Engineer: The site on the RepL domain-containing plasmid replication protein from Campylobacter mixes lysines, an arginine and a glutamate with amides and exposed hydrocarbon. How does an antibody Fv satisfy charged, polar and greasy groups so close together?

The target sequence is: MELYKSIVSMILGEKKSEIIEFIANNLDDDKRFKYTIKELCDELNISKPTAIETINLLTQKRVIKKIKNGVYQLNI

The starting Fv is: VH: EVQLVQSGAEVKKPGASVKVSCKASGYTFTDYFMHWVRQAPGQGLEWIGGIDPEDGETIYRRKFQGRVTMTADTSTSTVYMELSSLRSEDTAVYYCARKYGIYFEYWGQGTLVTVSS VL: DVQVTQSPSSLSASVGDRVTITCRSSQSEEDLDDPIVISWYLHKPGKAPQLLIYEDVRRASGVPDRFSGSGSGTDFTLTISSLQPEDFATYYCMQYYDDLLTFGQGTKVEIK

Computed backbone of the complex, before any changes:
């Protein structure tokens, strides 16, 4: 677990690694992540560009699927 | 090496349908959404819609809902856009564009569709 | 329906000029539950559009640093710090919001 987190942080950077960890730890019972970009930025004290880039990367790679603004389904 | 190669120009009469193809190469076809954008003479770019080639799920701009159908053929790495009930204002160059995230980096060469009586 | 308005619709400029193009969404900022995201494209007749700027501020690969994007909320700007001969073209912003894509009407940059 710690090794995987370190590898992800080295590849994507600390802030993107934090976003990914936050998503993994904040799924509901249906494995949905229910945060808007604004809420994510406020919660983690991160910039809009970093949050958008991370969400877009995860969606592009089909790790998550956007259901609507502020609702993402884990797809793995 | 990413290439999007579109079918040739079409001339149609009002009320007909047109089907434009976009053959993709140089990447894993099902990894990326494919979108369609058009430009009428003297006008700007206009987004039409897109398709996920993995499952065939589509999204269309409301203006085109009911007249446009997008399909994907994974065996040939080709997407199709069919526009029905053509009008003269549908005369345009039609582009396919590969979506990454929320933007378009790779585009087809364009297909001129002319609708005239 | 969302409207995206660029200003100006056209302009005449000389090589070396600083050019500023704005992009404004018709949506009300207080009604946004997620941010609007903008990309910018260059388009020349007979060619496919070319991505310049994505995610408001990021330059696409191979795009010179004289191109920059800025803005937030509902108002965004493309700046060309020193116009070059190859930059005479029509420029489009594209809005992403809630899975919908909307192009501005375009800004034609012509040689003076």

Analyst: The structures and binding effects here all come from prediction, so they are plausible guesses and not measurements. Antibody residues carry HC or LC for heavy or light chain, numbered sequentially along each; all others belong to the target.

Engineer: The first step changes HC aspartate 52, which forms a salt bridge with target Arg62, to asparagine. Might it be expected to bind more poorly than its parent, the best design so far?

Analyst: Yes, far poorer binding is expected, so the parent stays. No reliable pose emerges. Losing the charge may contribute, but there are no contacts to confirm that.

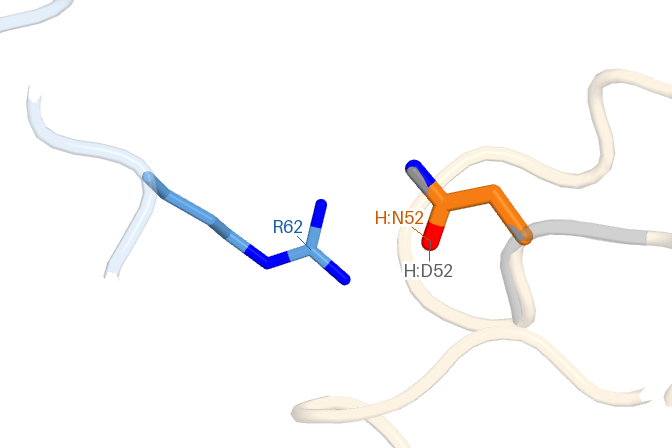
HC aspartate 52 to asparagine, overlaid on the parent's pose, with the old side chain gray, the new one orange and target Arg62 blue. Each close-up shows one of several predicted models, with close polar atoms joined by dashes; only those that persist from model to model count as bonds in the text.

Engineer: LC aspartate 34 to glutamate comes with LC tyrosine 96 to phenylalanine. The aspartate hydrogen-bonds to the target's Ile37 backbone and touches Asn69; the tyrosine bonds to Lys66. Keep or toss?

Analyst: Toss; predicted binding worsens greatly, and the placement becomes uncertain. The longer acid or the missing hydroxyl could each disrupt a hydrogen bond.

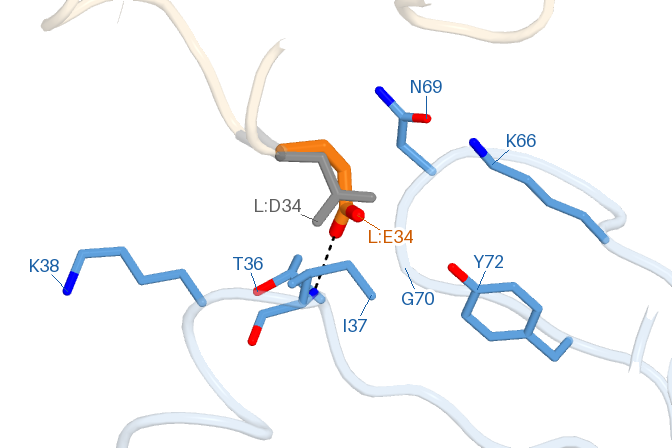
LC aspartate 34 to glutamate, with target residues including Ile37, Lys66 and Asn69.

Engineer: Take HC glutamate 54 to arginine and HC isoleucine 102 to threonine. The glutamate pairs with target Arg62, and the isoleucine rests against Asn56. Is this predicted to be the better binder?

Analyst: No, predicted worse, so both are dropped. HC Arg54 puts positive charge beside Arg62, while HC Thr102 hardly reaches Asn56. Repulsion, lost packing or both may be responsible.

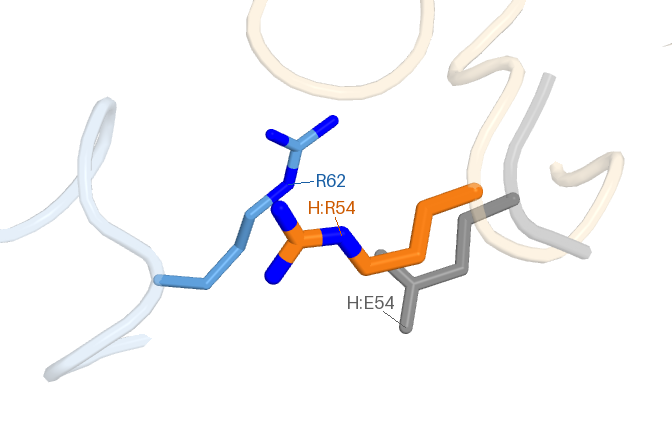
HC glutamate 54 to arginine, beside target Arg62.

Engineer: LC glutamate 29, without a stable contact, goes to aspartate, and LC aspartate 33, hydrogen-bonded to target Asn69, goes to proline. A weaker or stronger partner?

Analyst: Weaker, by prediction, and neither is kept. LC Pro33 makes backbone hydrogen bonds with Thr36 and Lys38, but these may not repay the lost Asn69 bond.

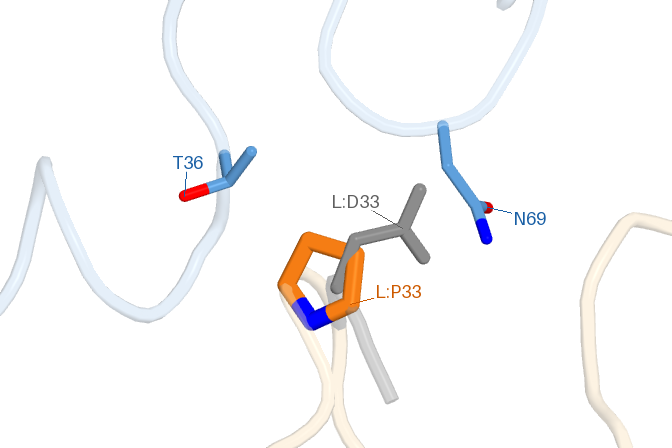
LC aspartate 33 to proline, with target Thr36 and Asn69.

Engineer: LC proline 35 to serine accompanies LC aspartate 98 to leucine. The proline lies against target Ile37 and Lys48, the aspartate against Asn69. Which way, if any, would binding move?

Analyst: Sharply downward in the prediction, so the parent stands. Without a dependable pose, a loosened loop or a lost polar partner for Asn69 is only conjecture.

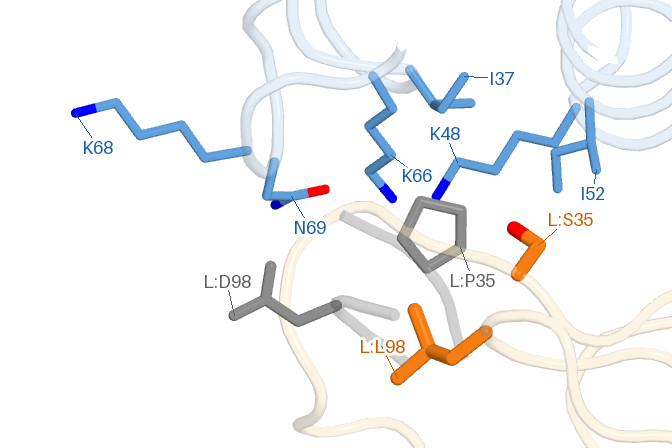
LC proline 35 to serine and LC aspartate 98 to leucine, with target residues including Ile37, Lys48 and Asn69.

Engineer: Next is HC isoleucine 102 to glutamine, where the isoleucine leans on target Asn56. Should we expect poorer binding?

Analyst: No, it is expected to bind better and becomes the parent. HC Gln102 hydrogen-bonds to Asn56, and HC Tyr100 now meets that residue too, although HC Gly101 loses its bond to Gln60. An amide probably suits the target's amide better than hydrocarbon does.

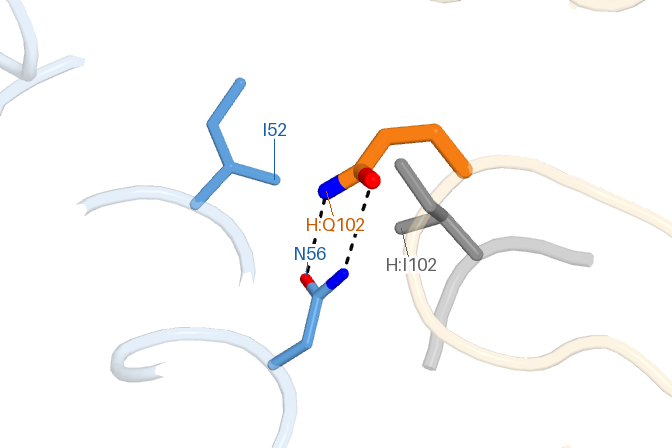
HC isoleucine 102 to glutamine, with target Ile52 and Asn56.

Engineer: LC leucine 32, with no lasting contact, goes to serine, and LC arginine 58, salt-bridged to target Glu53, goes to lysine. Keep or toss?

Analyst: Toss; computed binding is much worse. LC Lys58 retains the bridge and LC Ser32 gains a backbone bond to Thr36, while LC Asp33 loses its bond to Asn69. The contacts hardly explain so large a drop.

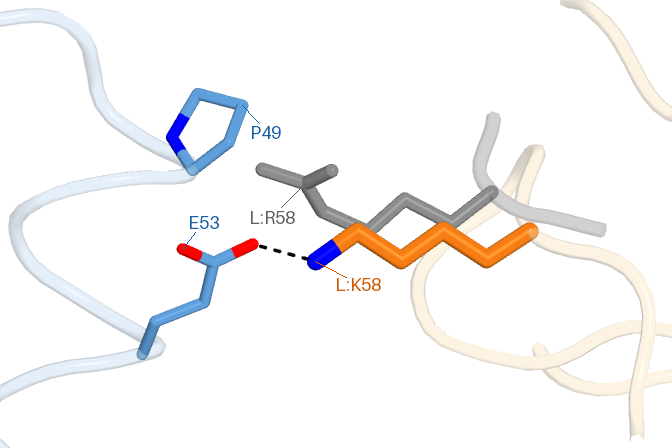
LC arginine 58 to lysine, with target Pro49 and Glu53.

Engineer: Consider HC aspartate 55 to isoleucine with HC tyrosine 100 to valine. The aspartate grazes target Lys65; the tyrosine covers Asn56 and Gln60. Is this predicted to bind better?

Analyst: No, predicted far worse, and it is discarded. The complex has no trustworthy arrangement. Removing a broad ring or an acid near lysine could each be costly.

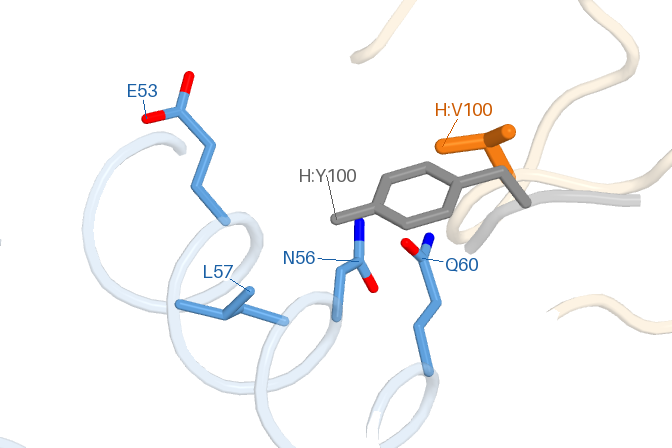
HC tyrosine 100 to valine, with target Glu53, Asn56, Leu57 and Gln60.

Engineer: Now LC valine 37 to isoleucine and LC glutamate 55 to alanine. The valine just brushes target Ile52. The glutamate touches Ile52, bonds to Asn56 and sits near Glu53. Weaker or stronger?

Analyst: Stronger, the prediction suggests, and both enter the parent. LC Ile37 and LC Ala55 nestle against Ile52, and LC Ala55, LC Val57 and LC Arg58 meet Pro49. Relief of acid-to-acid repulsion and closer hydrophobic packing are both plausible causes.

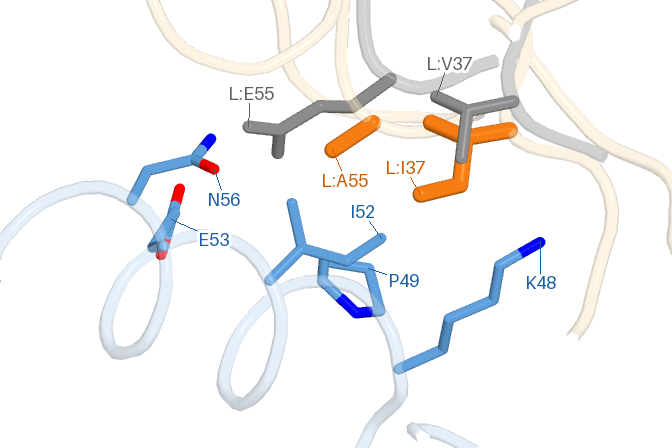
LC glutamate 55 to alanine and LC valine 37 to isoleucine, with target residues including Pro49, Ile52 and Glu53.

Engineer: HC glutamine 102 to arginine comes with LC tyrosine 54 to histidine. The glutamine bonds to target Asn56, the framework tyrosine to Glu53. Where would binding go?

Analyst: Downward, as modelled, so neither stays. HC Arg102 bonds to Asn56 and Tyr72 but approaches the positive Lys66, and LC His54 scarcely reaches Glu53. Either the repulsion or the lost bond could outweigh the gains.

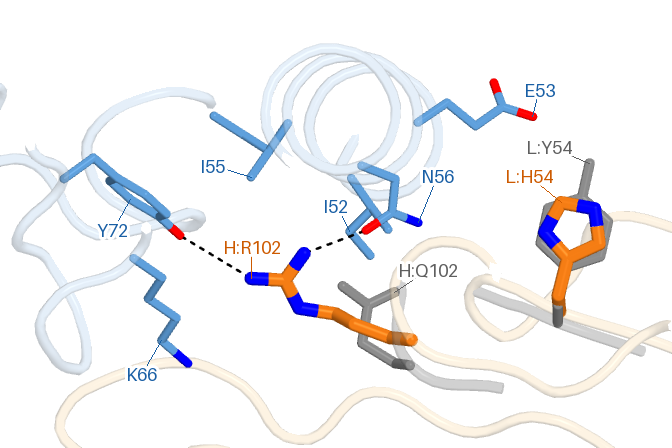
HC glutamine 102 to arginine and LC tyrosine 54 to histidine, with target residues including Glu53, Asn56, Lys66 and Tyr72.

Engineer: HC aspartate 52, paired with target Arg62, goes to phenylalanine, and HC tyrosine 100, over Asn56 and Gln60, goes to arginine. Might binding be poorer?

Analyst: Yes, much poorer binding is expected, and the parent stays. HC Phe52 lies against Arg62, which finds other HC acids, while HC Arg100 only skims Gln60. Lost tyrosine packing is a plausible cause, though this step does not isolate it.

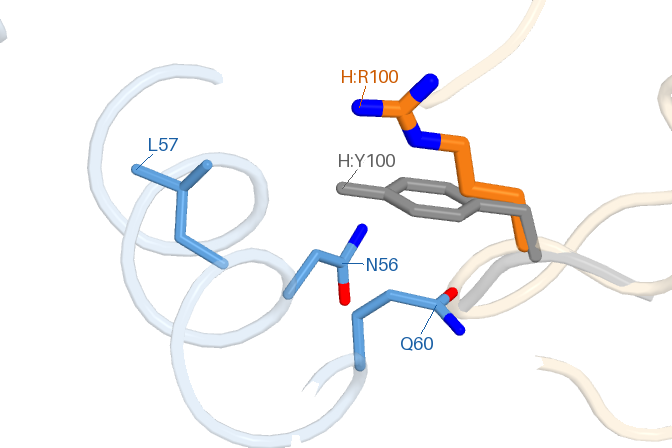
HC tyrosine 100 to arginine, with target Asn56, Leu57 and Gln60.

Engineer: HC threonine 30, whose backbone bonds to target Arg62, goes to glutamine. Keep or toss?

Analyst: Either; predicted binding is about the same, and the parent retains threonine. The bond persists, presumably because it does not use the side chain.

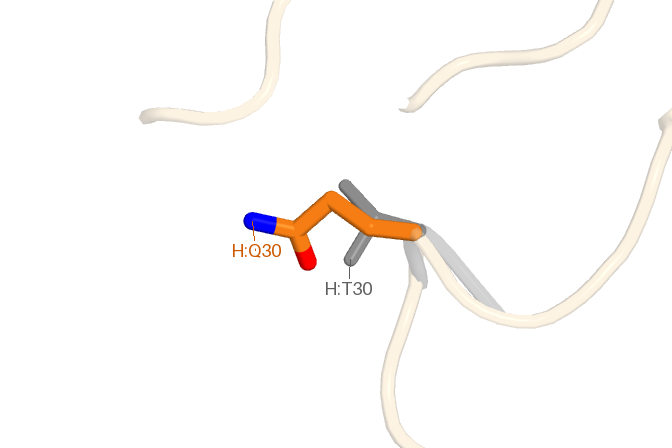
HC threonine 30 to glutamine, with no target residue near enough to draw.

Engineer: HC phenylalanine 33 to proline accompanies LC proline 35 to phenylalanine. The former has no consistent contact; the latter touches target Ile37 and Lys48. Is this predicted to be the better binder?

Analyst: Yes, predicted better, and both are carried forward. LC Phe35 spans Ile37, Lys38 and Lys48, LC Asp34 gains a bond to the Lys38 backbone, and HC Asp55 pairs with Lys65. The ring probably suits the lysines' hydrocarbon stems, though HC Pro33, still without a steady contact, may help through loop shape.

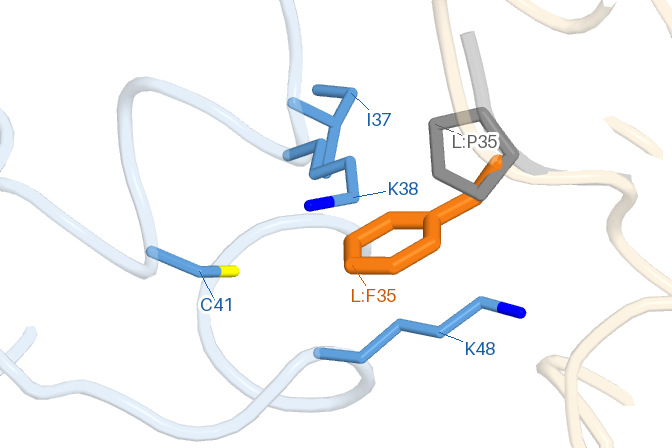
LC proline 35 to phenylalanine, with target Ile37, Lys38, Cys41 and Lys48.

Engineer: HC aspartate 52, still salt-bridged to target Arg62, goes to tyrosine. A weaker or stronger partner?

Analyst: Apparently neither, by prediction, so aspartate stays. HC Tyr52 hydrogen-bonds to Arg62, and HC Asp31 picks up a salt bridge there, perhaps compensating. Charge at HC 52 thus seems dispensable in this parent, leaving the earlier asparagine result unexplained.

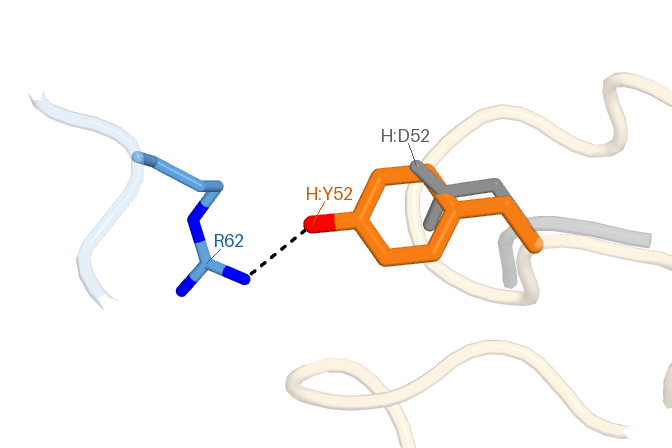
HC aspartate 52 to tyrosine, beside target Arg62.

Engineer: Take LC aspartate 56 to serine and LC aspartate 98 to tyrosine. The first pairs with target Lys48; the second bonds to the Asn69 backbone. In what direction would binding move?

Analyst: Downward, as computed, so both acids remain. The Lys48 bridge disappears, and LC Tyr98 touches Asn69 without the hydrogen bond. Those losses may outweigh a new bridge from LC Asp99 to Lys66.

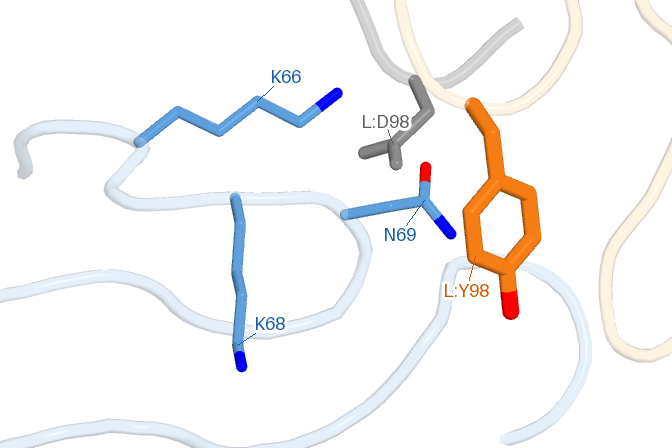
LC aspartate 98 to tyrosine, with target Lys66, Lys68 and Asn69.

Engineer: HC tyrosine 32 to leucine comes with LC aspartate 34 to threonine. The tyrosine touches target Gln60. The aspartate bonds to the Ile37 and Lys38 backbone and touches Thr36 and Asn69. Might this bind more poorly?

Analyst: Yes, far poorer binding is expected, and neither is kept. HC Leu32 still meets Gln60, but LC Thr34 retains only Thr36. Losing the carboxylate's hold on the backbone is a likely, though unisolated, cause.

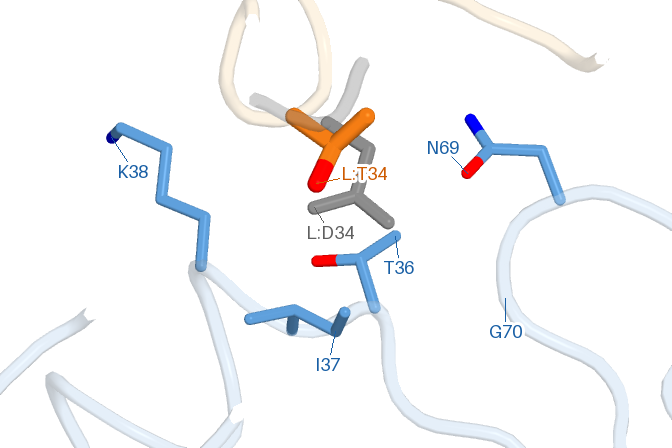
LC aspartate 34 to threonine, with target residues including Thr36, Ile37 and Lys38.

Engineer: HC glycine 101, in faint contact with target Asn56, goes to phenylalanine. Keep or toss?

Analyst: Toss; modelled binding falls steeply. The ring reaches Asn56, but HC Tyr100 loses that contact and LC Ala55 leaves Pro49 and Ile52. The added bulk seems to wedge the surfaces apart.

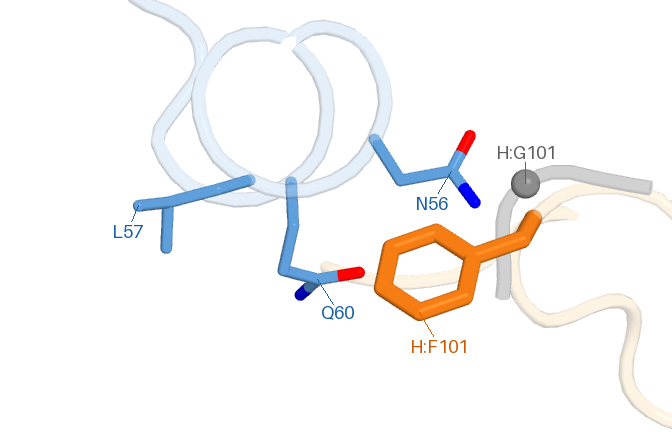
HC glycine 101 to phenylalanine, with target Asn56, Leu57 and Gln60.

Engineer: LC phenylalanine 35 to proline and LC alanine 55 to glutamate restore starting residues. The ring covers target Ile37, Lys38 and Lys48; the alanine meets Pro49 and Ile52. Is this predicted to bind better?

Analyst: No, predicted far worse, so the parent stands. Contact with Lys38 and Pro49 recedes, and LC Glu55 again sits near Glu53. Since LC Ile37 and HC Pro33 remain, at least one of the reverted positions appears to matter in its own right.

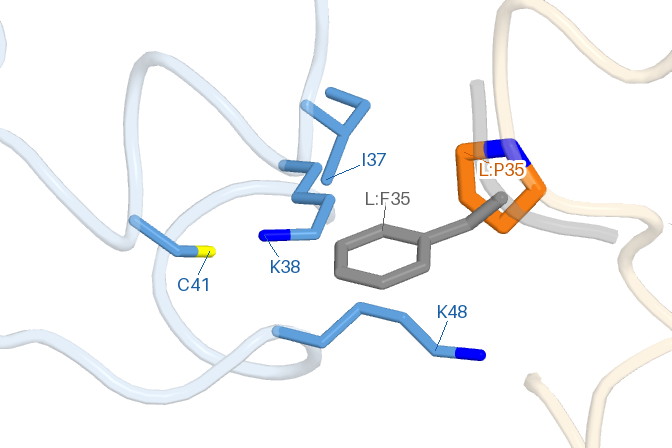
LC phenylalanine 35 to proline, with target Ile37, Lys38, Cys41 and Lys48.

Engineer: Which design is best overall?

Analyst: The one combining HC phenylalanine 33 to proline, HC isoleucine 102 to glutamine, LC proline 35 to phenylalanine, LC valine 37 to isoleucine and LC glutamate 55 to alanine. It is predicted to bind far better than the start, with a confidently modelled interface.

Its sequence is: VH: EVQLVQSGAEVKKPGASVKVSCKASGYTFTDYPMHWVRQAPGQGLEWIGGIDPEDGETIYRRKFQGRVTMTADTSTSTVYMELSSLRSEDTAVYYCARKYGQYFEYWGQGTLVTVSS VL: DVQVTQSPSSLSASVGDRVTITCRSSQSEEDLDDFIIISWYLHKPGKAPQLLIYADVRRASGVPDRFSGSGSGTDFTLTISSLQPEDFATYYCMQYYDDLLTFGQGTKVEIK

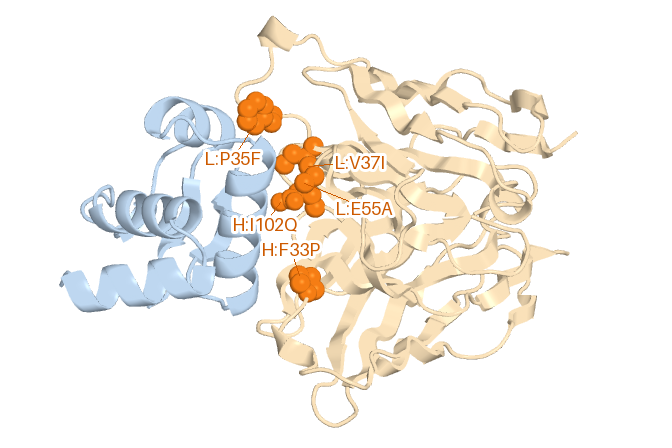
The final complex, with the target pale blue, the binder pale orange and side chains that differ from the start as orange spheres.

Engineer: What does this target want from a binder?

Analyst: The predictions favor hydrophobic packing flanked by matched polar groups. That means an aromatic ring at LC 35 against target Ile37, Lys38 and Lys48, with LC Ile37 and a small, uncharged LC Ala55 at the patch formed by Pro49 and Ile52. Around Asn56 and Gln60, they favor an amide at HC 102, tyrosine at HC 100 and glycine at HC 101.

They also favor short acids at LC 33, LC 34 and LC 98 for Asn69 and the backbone around target Ile37. Opposite charges complete the interface: LC Asp56 faces Lys48, LC Arg58 faces Glu53, and HC acids face Arg62 and Lys65. HC 30 tolerates glutamine and HC 52 tolerates tyrosine, although asparagine there fares badly in the starting design.

Many of these preferences rest on paired mutations, so individual credit is tentative. On balance, the predictions favor avoiding like charges beside Glu53, Arg62 or Lys66, bulk at HC 101, and replacement of LC Asp34 or HC Tyr100.